Q: The target is a HEPN domain-containing protein from Aestuariivivens, and the binder is a nanobody.

Target sequence: MKNQSTQLFEKAFKNLTEANKELYRPEEDIIAYSICKNSQMAIMNFLKGYLSKRGVNPDAYKTIDQLFDKCKTLNKNFEKIDLSNLNCTNHEMDSRYCHEVSKINTCFATANNLYAFLKDEKELTS

Starting nanobody: QVQLQESGGGLVQAGGSLRLTCALSERTVRISAMGWFRQPPGKEREFVASLNLVIDTPHYTDSVKGRFTISRDNAENTLYLQMNSLKTEDTAVYYCAADTGGSVYRPDGDYYWGQGTQVTVSS

Here is the predicted structure of the unmutated complex.
């Protein structure tokens, strides 16, 4: 019943809230990977949700950079979003992970700010 | 630019309640998280509670769970800390903090900081 855009936004929100919850665990529990992973999944699913809302098949894009580039062609206000600091691990098609505390905070902040941007633009509702 | 003003501190008997208020000045940057820290006498500043202002999710240190509630007034840029069932160990200077990155949890974080308000709980 729910359209693809709504499902992707809901999944992104769940990813974001899980990353937020993990930030408050004791640092010695070594969950940095999980924070970055969930933050990047939130970013991907927010961008895919936006593409789906605009009638673009999000499955045609494999990386955050590809998804983001397409979003910018549809709405130049996405240029206000800074994704440049997400590159902390490797160049695998579907992953960007980091282990440093500062990069973990940046990864989460980027996801959180993307959600705030989409709320401000009124894009999270159909 | 960003300024935080705490109020609501004071002297209270154990078992009593206080409500702290943190007013955020007008500013040009988006604040996406706010929180409360405290510095007990002779101790380092420690985390108390935070609120992600974008997803509206609170977090609490274990010693205050169930007794303290963090909240905000959406219209007034104001953060609250309702402190119930106060104990003598809650005696501290309480600080409000704000951040643009969506999380406030490290006592040594590079946040915007308020000046603090004294809470004293007597037995």
């Amino acid at each position: 019943m729910k359209n693809q855009s709504t499902q992707l936004f809901e999944k992104a929100f769940k990813n974001l809230t899980e990353a937020n919850k993990e930030l408050y665990r004791p640092e010695e529990d070594i969950i940095a990977y999980s924070i970055c992973k969930n933050s990047q999944m939130a970013i991907m699913n927010f961008l895919k949700g936006y593409l789906s809302k605009r009638g673009v098949n999000p499955d045609a894009y494999k990386t955050i950079d590809q998804l983001f580039d397409k979003c910018k062609t549809l709405n130049k206000n996405f240029e206000k979003i800074d994704l440049s600091n997400l590159n902390c691990t490797n160049h695998e098609m579907d992953s960007r992970y980091c282990h440093e505390v500062s990069k973990i905070n940046t990864c989460f902040a980027t996801a959180n700010n993307l959600y705030a941007f989409l709320k401000d633009e009124k894009e999270l509702t159909s | 630019q960003v300024q935080l003003q705490e109020s609501g501190g004071g002297l209270v008997q154990a078992g009593g309640s206080l409500r702290l208020t943190c007013a955020l000045s007008e500013r040009t940057v988006r604040i996406s998280a706010m929180g409360w820290f405290r510095q007990p006498p002779g101790k380092e500043r420690e985390f108390v509670a935070s609120l992600n202002l974008v997803i509206d999710t609170p977090h609490y240190t274990d010693s205050v769970k169930g007794r303290f509630t963090i909240s905000r007034d959406n219209a007034e840029n104001t953060l609250y800390l309702q402190m119930n069932s106060l104990k003598t160990e809650d005696t501290a200077v309480y600080y409000c903090a704000a951040d643009t990155g969506g999380s406030v949890y490290r006592p040594d974080g590079d946040y915007y900081w308020g000046q603090g308000t004294q809470v004293t709980v007597s037995s």

How does this design sit on the target?

A: Every structure and outcome here comes from computation, and none from measurement. Numbering runs sequentially along each chain, with no antibody scheme.

The nanobody covers a mostly helical surface. In CDR2, I55 lies against target F13, L16, T17, N20 and Y115, and V54 against target N112, Y115 and A116. Binder N52 and H59 hydrogen-bond to target N112 and N20, respectively. Target Y24 is surrounded by binder F47, S50, H59, V104 and Y105. Salt bridges join binder R30 to target D120 and binder R106 to target E27. This design is our first reference, the best so far, against which mutants are judged.

Q: What does I55→V in CDR2 do?

A: The mutant is predicted to bind much more weakly. Valine still meets target F13, L16 and Y115 but no longer reaches T17 or N20. Elsewhere, binder S50 and Y105 lose their packing against target Y24 and L23, respectively. Isoleucine's extra carbon probably helps fill this patch.

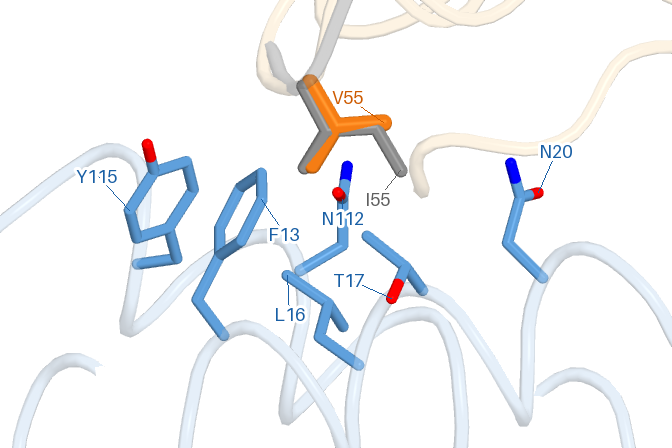
I55→V beside target F13, L16, T17, N20 and Y115, with the old side chain gray, the new one orange and target residues blue. Each close-up shows one of several predicted models, with close polar atoms joined by dashes; the text counts only contacts that most of the models share.

Q: What about G102→Y with V104→A, in CDR3?

A: Predicted binding is weaker. Binder G102 hardly meets the target, whereas tyrosine lies against target F108, A109 and N112 and adds hydrogen bonds. A104 rests on target L23 and Y24, without valine's backbone bond to Y24. Binder F47 also leaves target Y24, and H59 loses its bond to target N20, so the new contacts may cost more than they bring.

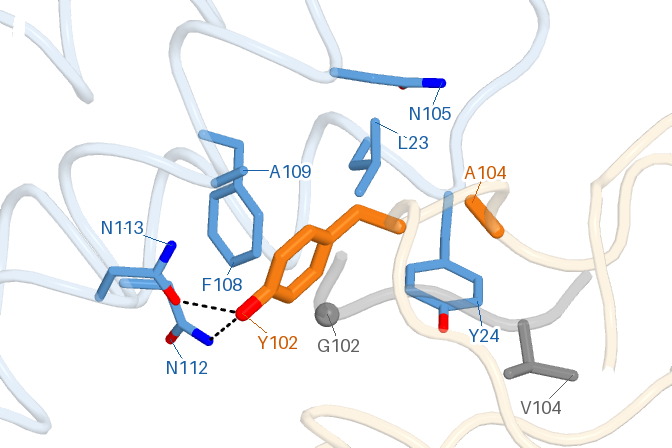
G102→Y and V104→A near target L23, Y24, F108, A109 and N112, with the old binder laid onto the new pose.

Q: And S32→F in CDR1 with V54→L in CDR2?

A: This pair is predicted to bind far more weakly. In the reference, S32 skims target N112 and N113, while V54 fits against that helix and bonds through the backbone to target K119. The mutant cannot be placed reliably, so its contacts are unknown. Crowding by either larger side chain is plausible.

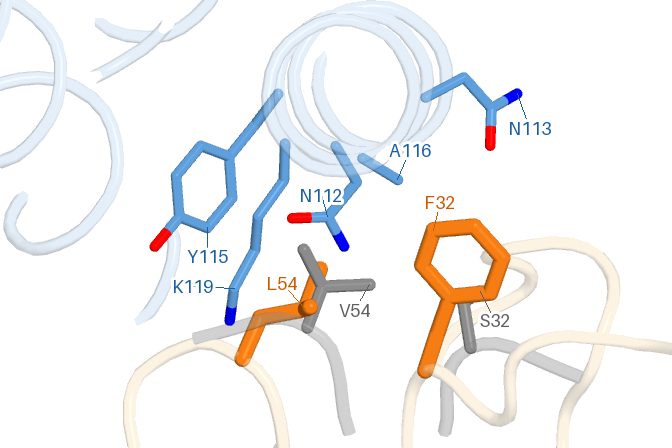
V54→L and S32→F with target N112, N113, Y115, A116 and K119.

Q: How does S103→H in CDR3 fare?

A: Predicted binding is about unchanged, and the reference stays. Histidine settles against target L23 and Y24, which serine only grazes. However, binder H59 loses its bond to target N20, and S50 and V104 give up contacts with target Y24. The gains and losses may cancel.

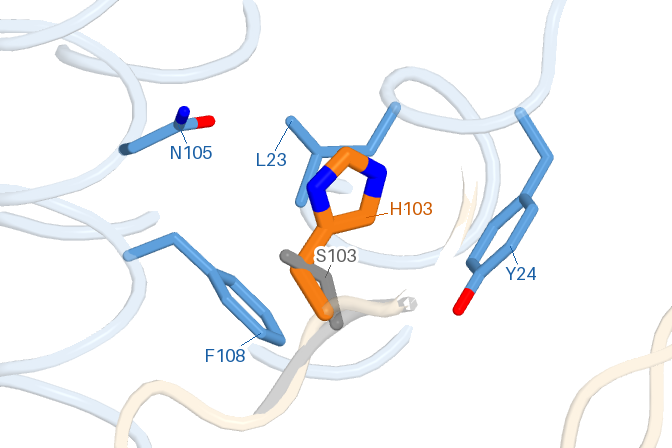
S103→H with target L23, Y24, N105 and F108.

Q: What happens with S32→D and I55→L together?

A: The mutant is expected to bind much more weakly. Aspartate gains a hydrogen bond to target N113, and binder T57 gains one to target N20. Leucine keeps most of isoleucine's partners but misses target T17. Its different branching may fit poorly, or the new charge may be costly; the pair cannot separate these.

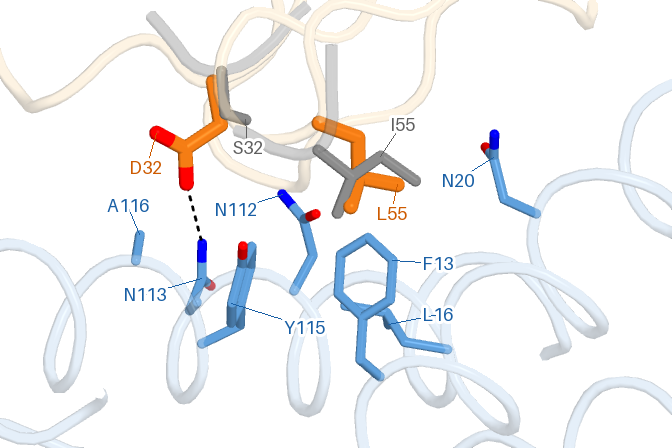
I55→L and S32→D with target F13, L16, N20, N113 and Y115.

Q: And G102→A with S103→D, in CDR3?

A: Modelled binding is far weaker. A102 only brushes target A109, and D103 now leans on target L23. Binder Y105 loses L23, and R106 loses its salt bridge to target E27. A carboxylate beside leucine is a plausible mismatch, though the lost flexibility of glycine could also matter.

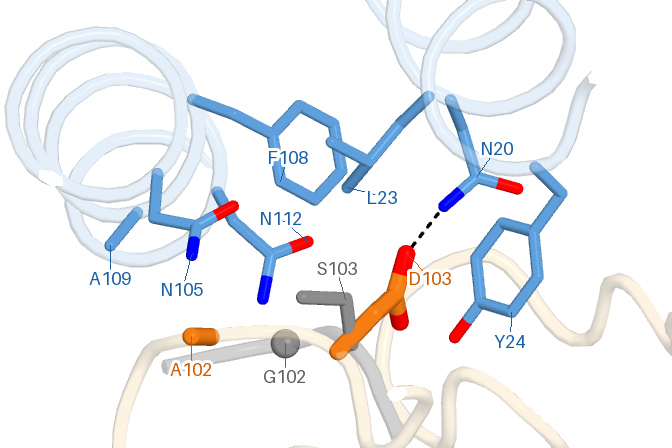
G102→A and S103→D with target L23, Y24, F108 and A109.

Q: What of N52→H in CDR2 with G101→E in CDR3?

A: That mutant is predicted to bind much more weakly. In the reference, N52 bonds to target N112, and G101 sits at the edge of target F108 and A109. No dependable arrangement emerges for the mutant, so its contacts cannot explain the result.

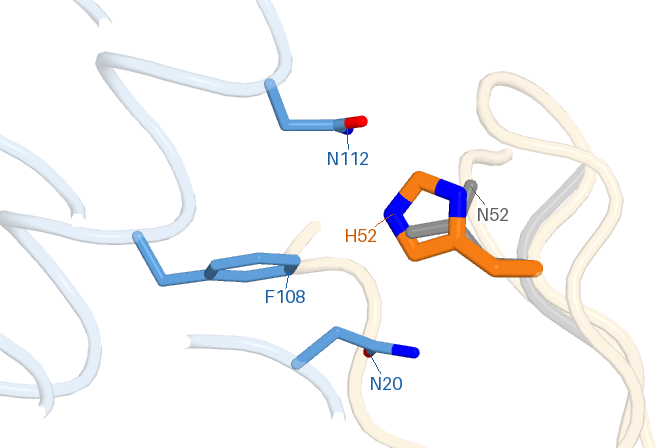
N52→H with target N20, F108 and N112.

Q: What does S50→L in CDR2 do alone?

A: It greatly weakens predicted binding. Leucine still touches target Y24 but cannot make serine's hydrogen bond to it, and the nanobody shifts. Binder H59 and Y105 find new contacts, while F47's packing and V104's bond to target Y24 disappear, along with H59's bond to target N20. This spot seems to need a small polar side chain.

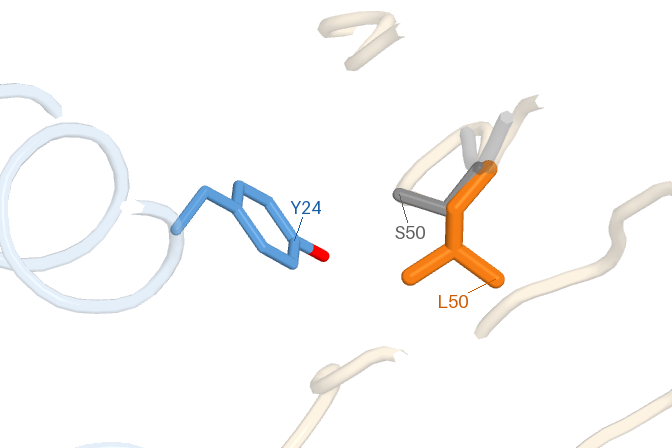
S50→L with target Y24.

Q: And G102→L on its own?

A: The mutant is predicted to bind far more weakly. Glycine lies just within reach of target N20, F108 and N112; with leucine, the binding geometry is uncertain. Since the mutants carrying tyrosine or alanine here also lose ground, the loop may depend on glycine's small size or backbone freedom.

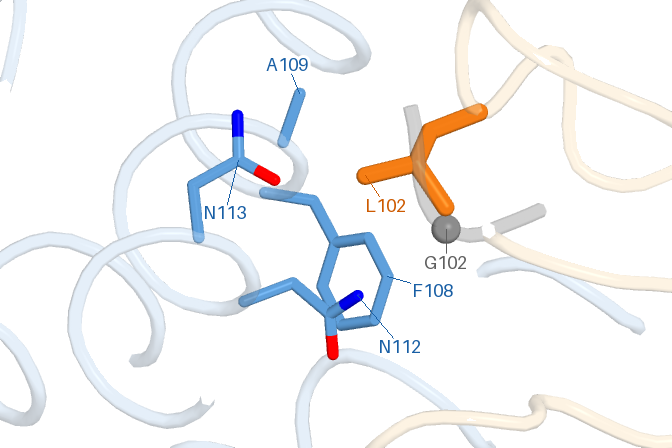
G102→L with target F108, A109, N112 and N113.

Q: How about D56→G in CDR2 with S103→P in CDR3?

A: The pair is expected to bind more weakly. Binder position 56 has no lasting target contact either way. Proline packs against target L23 and Y24, and binder T57 bonds to target N20, but F47, S50 and V104 all lose contacts with target Y24. Either mutation could alter loop shape enough to disturb that cluster.

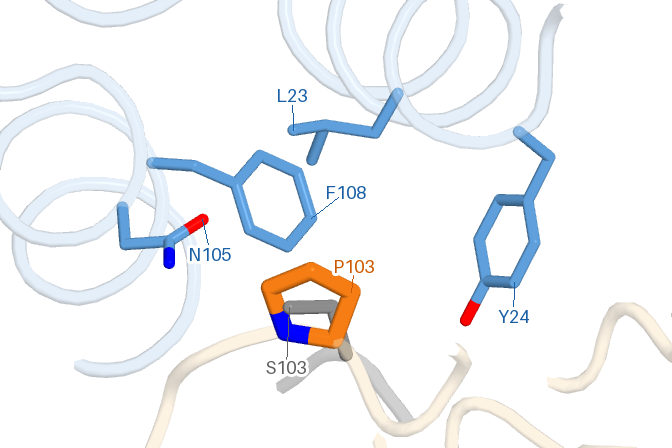
S103→P with target L23, Y24, N105 and F108.

Q: What about the binder's Y105→M, in CDR3?

A: Predicted binding becomes much weaker. Tyrosine lies against target L23 and Y24 and hydrogen-bonds to the target's N105. Methionine retains only a glancing contact with Y24, so it apparently replaces neither the packing nor the polar interaction.

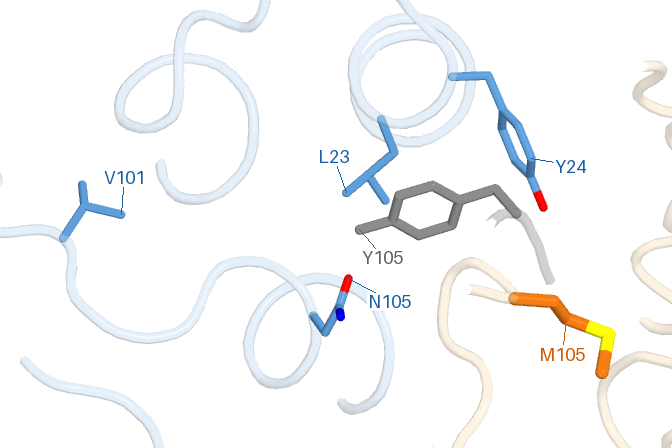
Y105→M with target L23, Y24, V101 and N105.

Q: And T57→I in CDR2 with S103→V in CDR3?

A: This mutant is predicted to bind more tightly and becomes the reference, carrying both mutations forward. The old threonine and serine scarcely engage the target. Now I57 rests on target T17, and V103 on target Y24 and F108, although binder I55 gives up T17 and Y105 gives up target L23. Added nonpolar packing probably helps, but neither mutation can be credited alone.

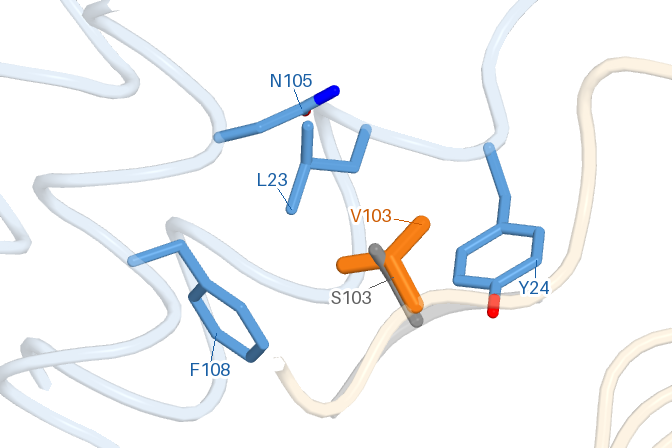
S103→V with target L23, Y24, N105 and F108.

Q: On that reference, what does Y105→R do?

A: It tightens predicted binding, and this mutant becomes the reference. Tyrosine by now packs only against target Y24, and arginine does the same, so the contacts do not explain the gain. Arginine, like tyrosine, offers a flat group with polar atoms. Methionine lacks that, though its result comes from the earlier reference.

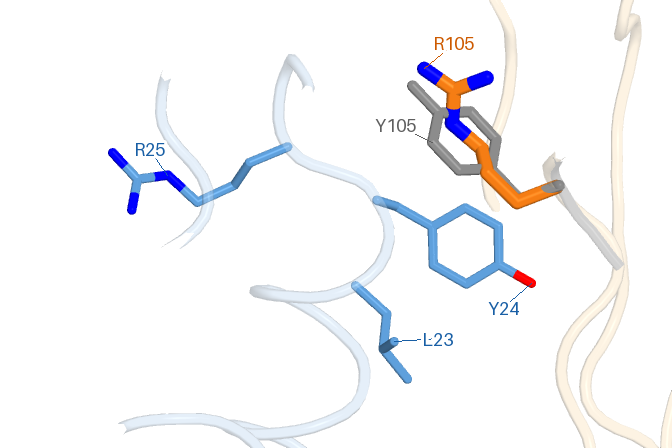
Y105→R with target L23, Y24 and R25.

Q: What about N52→S with H59→F, both in CDR2?

A: The mutant is modelled as binding far more weakly. The shorter serine loses the bond to target N112. Phenylalanine lies against target N20, K21 and Y24 but cannot keep histidine's bond to N20, and binder I55 loses target Y115. Extra packing seems a poor substitute for these polar links.

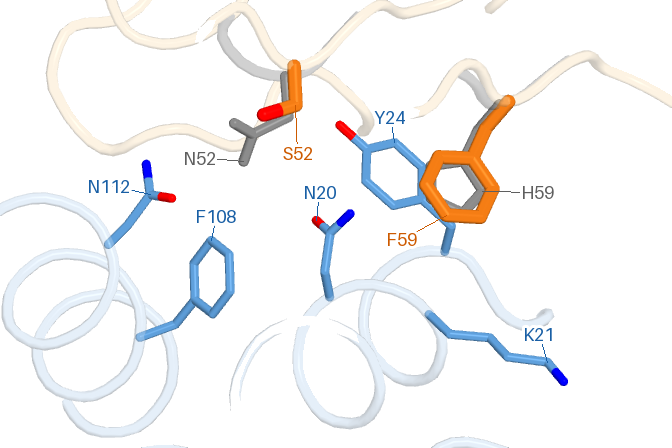
H59→F and N52→S with target N20, K21, Y24 and N112.

Q: And the binder's R105→N?

A: It is predicted to bind about as tightly, so arginine stays. Asparagine keeps the packing against target Y24 and adds a hydrogen bond to the backbone of target L23. That suggests a positive charge is not essential here.

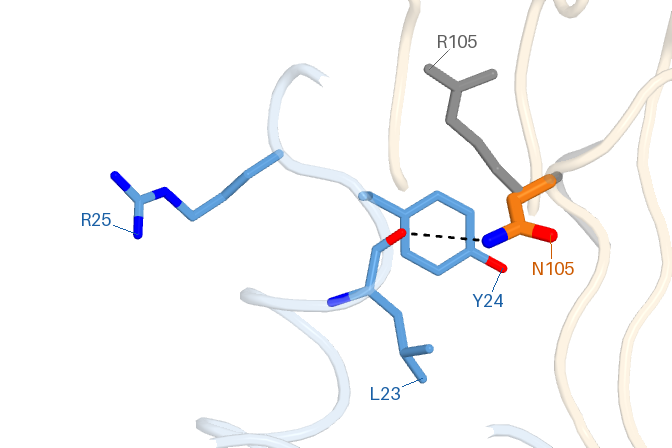
R105→N with target L23, Y24 and R25.

Q: How does S32→L in CDR1 fare?

A: The mutant is predicted to bind more weakly. In the current reference, serine hydrogen-bonds to target N113. Leucine merely rests against it, and although binder I55 regains target T17, that does not compensate. With the phenylalanine and aspartate mutants also faring poorly, a small, neutral, polar residue seems to suit this position.

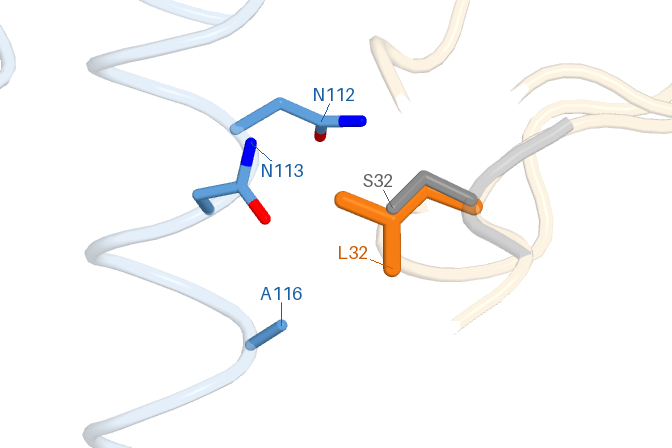
S32→L with target N112, N113 and A116.

Q: What does H59→I in CDR2 do?

A: Computed binding is much weaker. Isoleucine preserves the contact with target Y24 but loses the hydrogen bond to target N20. This single mutation agrees with the phenylalanine pair: histidine probably matters because it both packs and bonds.

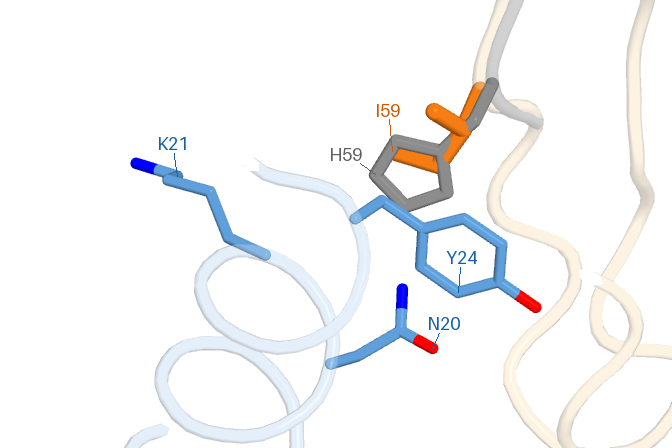
H59→I with target N20, K21 and Y24.

Q: Which design comes out best overall?

A: The one carrying T57→I, S103→V and Y105→R. It is predicted to bind much more tightly than the start, and its interface is modelled with confidence.

Final nanobody: QVQLQESGGGLVQAGGSLRLTCALSERTVRISAMGWFRQPPGKEREFVASLNLVIDIPHYTDSVKGRFTISRDNAENTLYLQMNSLKTEDTAVYYCAADTGGVVRRPDGDYYWGQGTQVTVSS

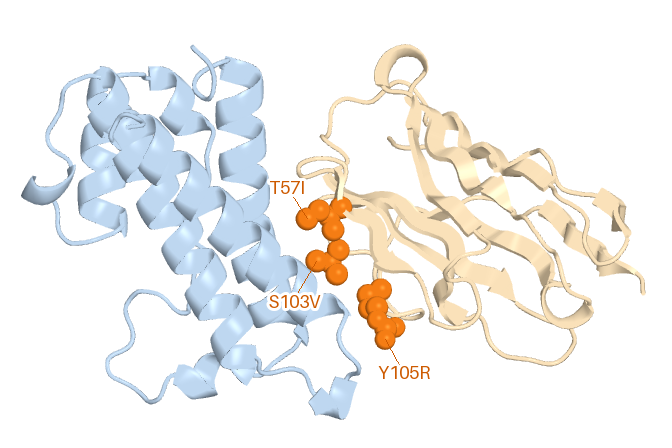
The final complex, with the target pale blue, the binder pale orange and the side chains changed by T57→I, S103→V and Y105→R as orange spheres.

Q: What does this target want from a binder?

A: The predictions favor enclosing target Y24 with binder F47, a small polar S50, H59 and the backbone of V104. At binder position 105, arginine and asparagine serve about equally.

They also favor branched nonpolar side chains against the helices: binder V54 on target Y115 and A116, I55 on target F13, L16 and Y115, and, as a pair, I57 on target T17 and V103 on target F108. Around these, the favored design keeps hydrogen bonds from binder S32, N52 and H59 to target N113, N112 and N20, respectively, and salt bridges from binder R30 and R106 to target D120 and E27.

In the binder, the predictions argue against shortening I55, enlarging G102, placing methionine at 105, or making S32, S50 or H59 nonpolar. New contacts tend not to pay when they disturb the existing hold on target Y24 and N20.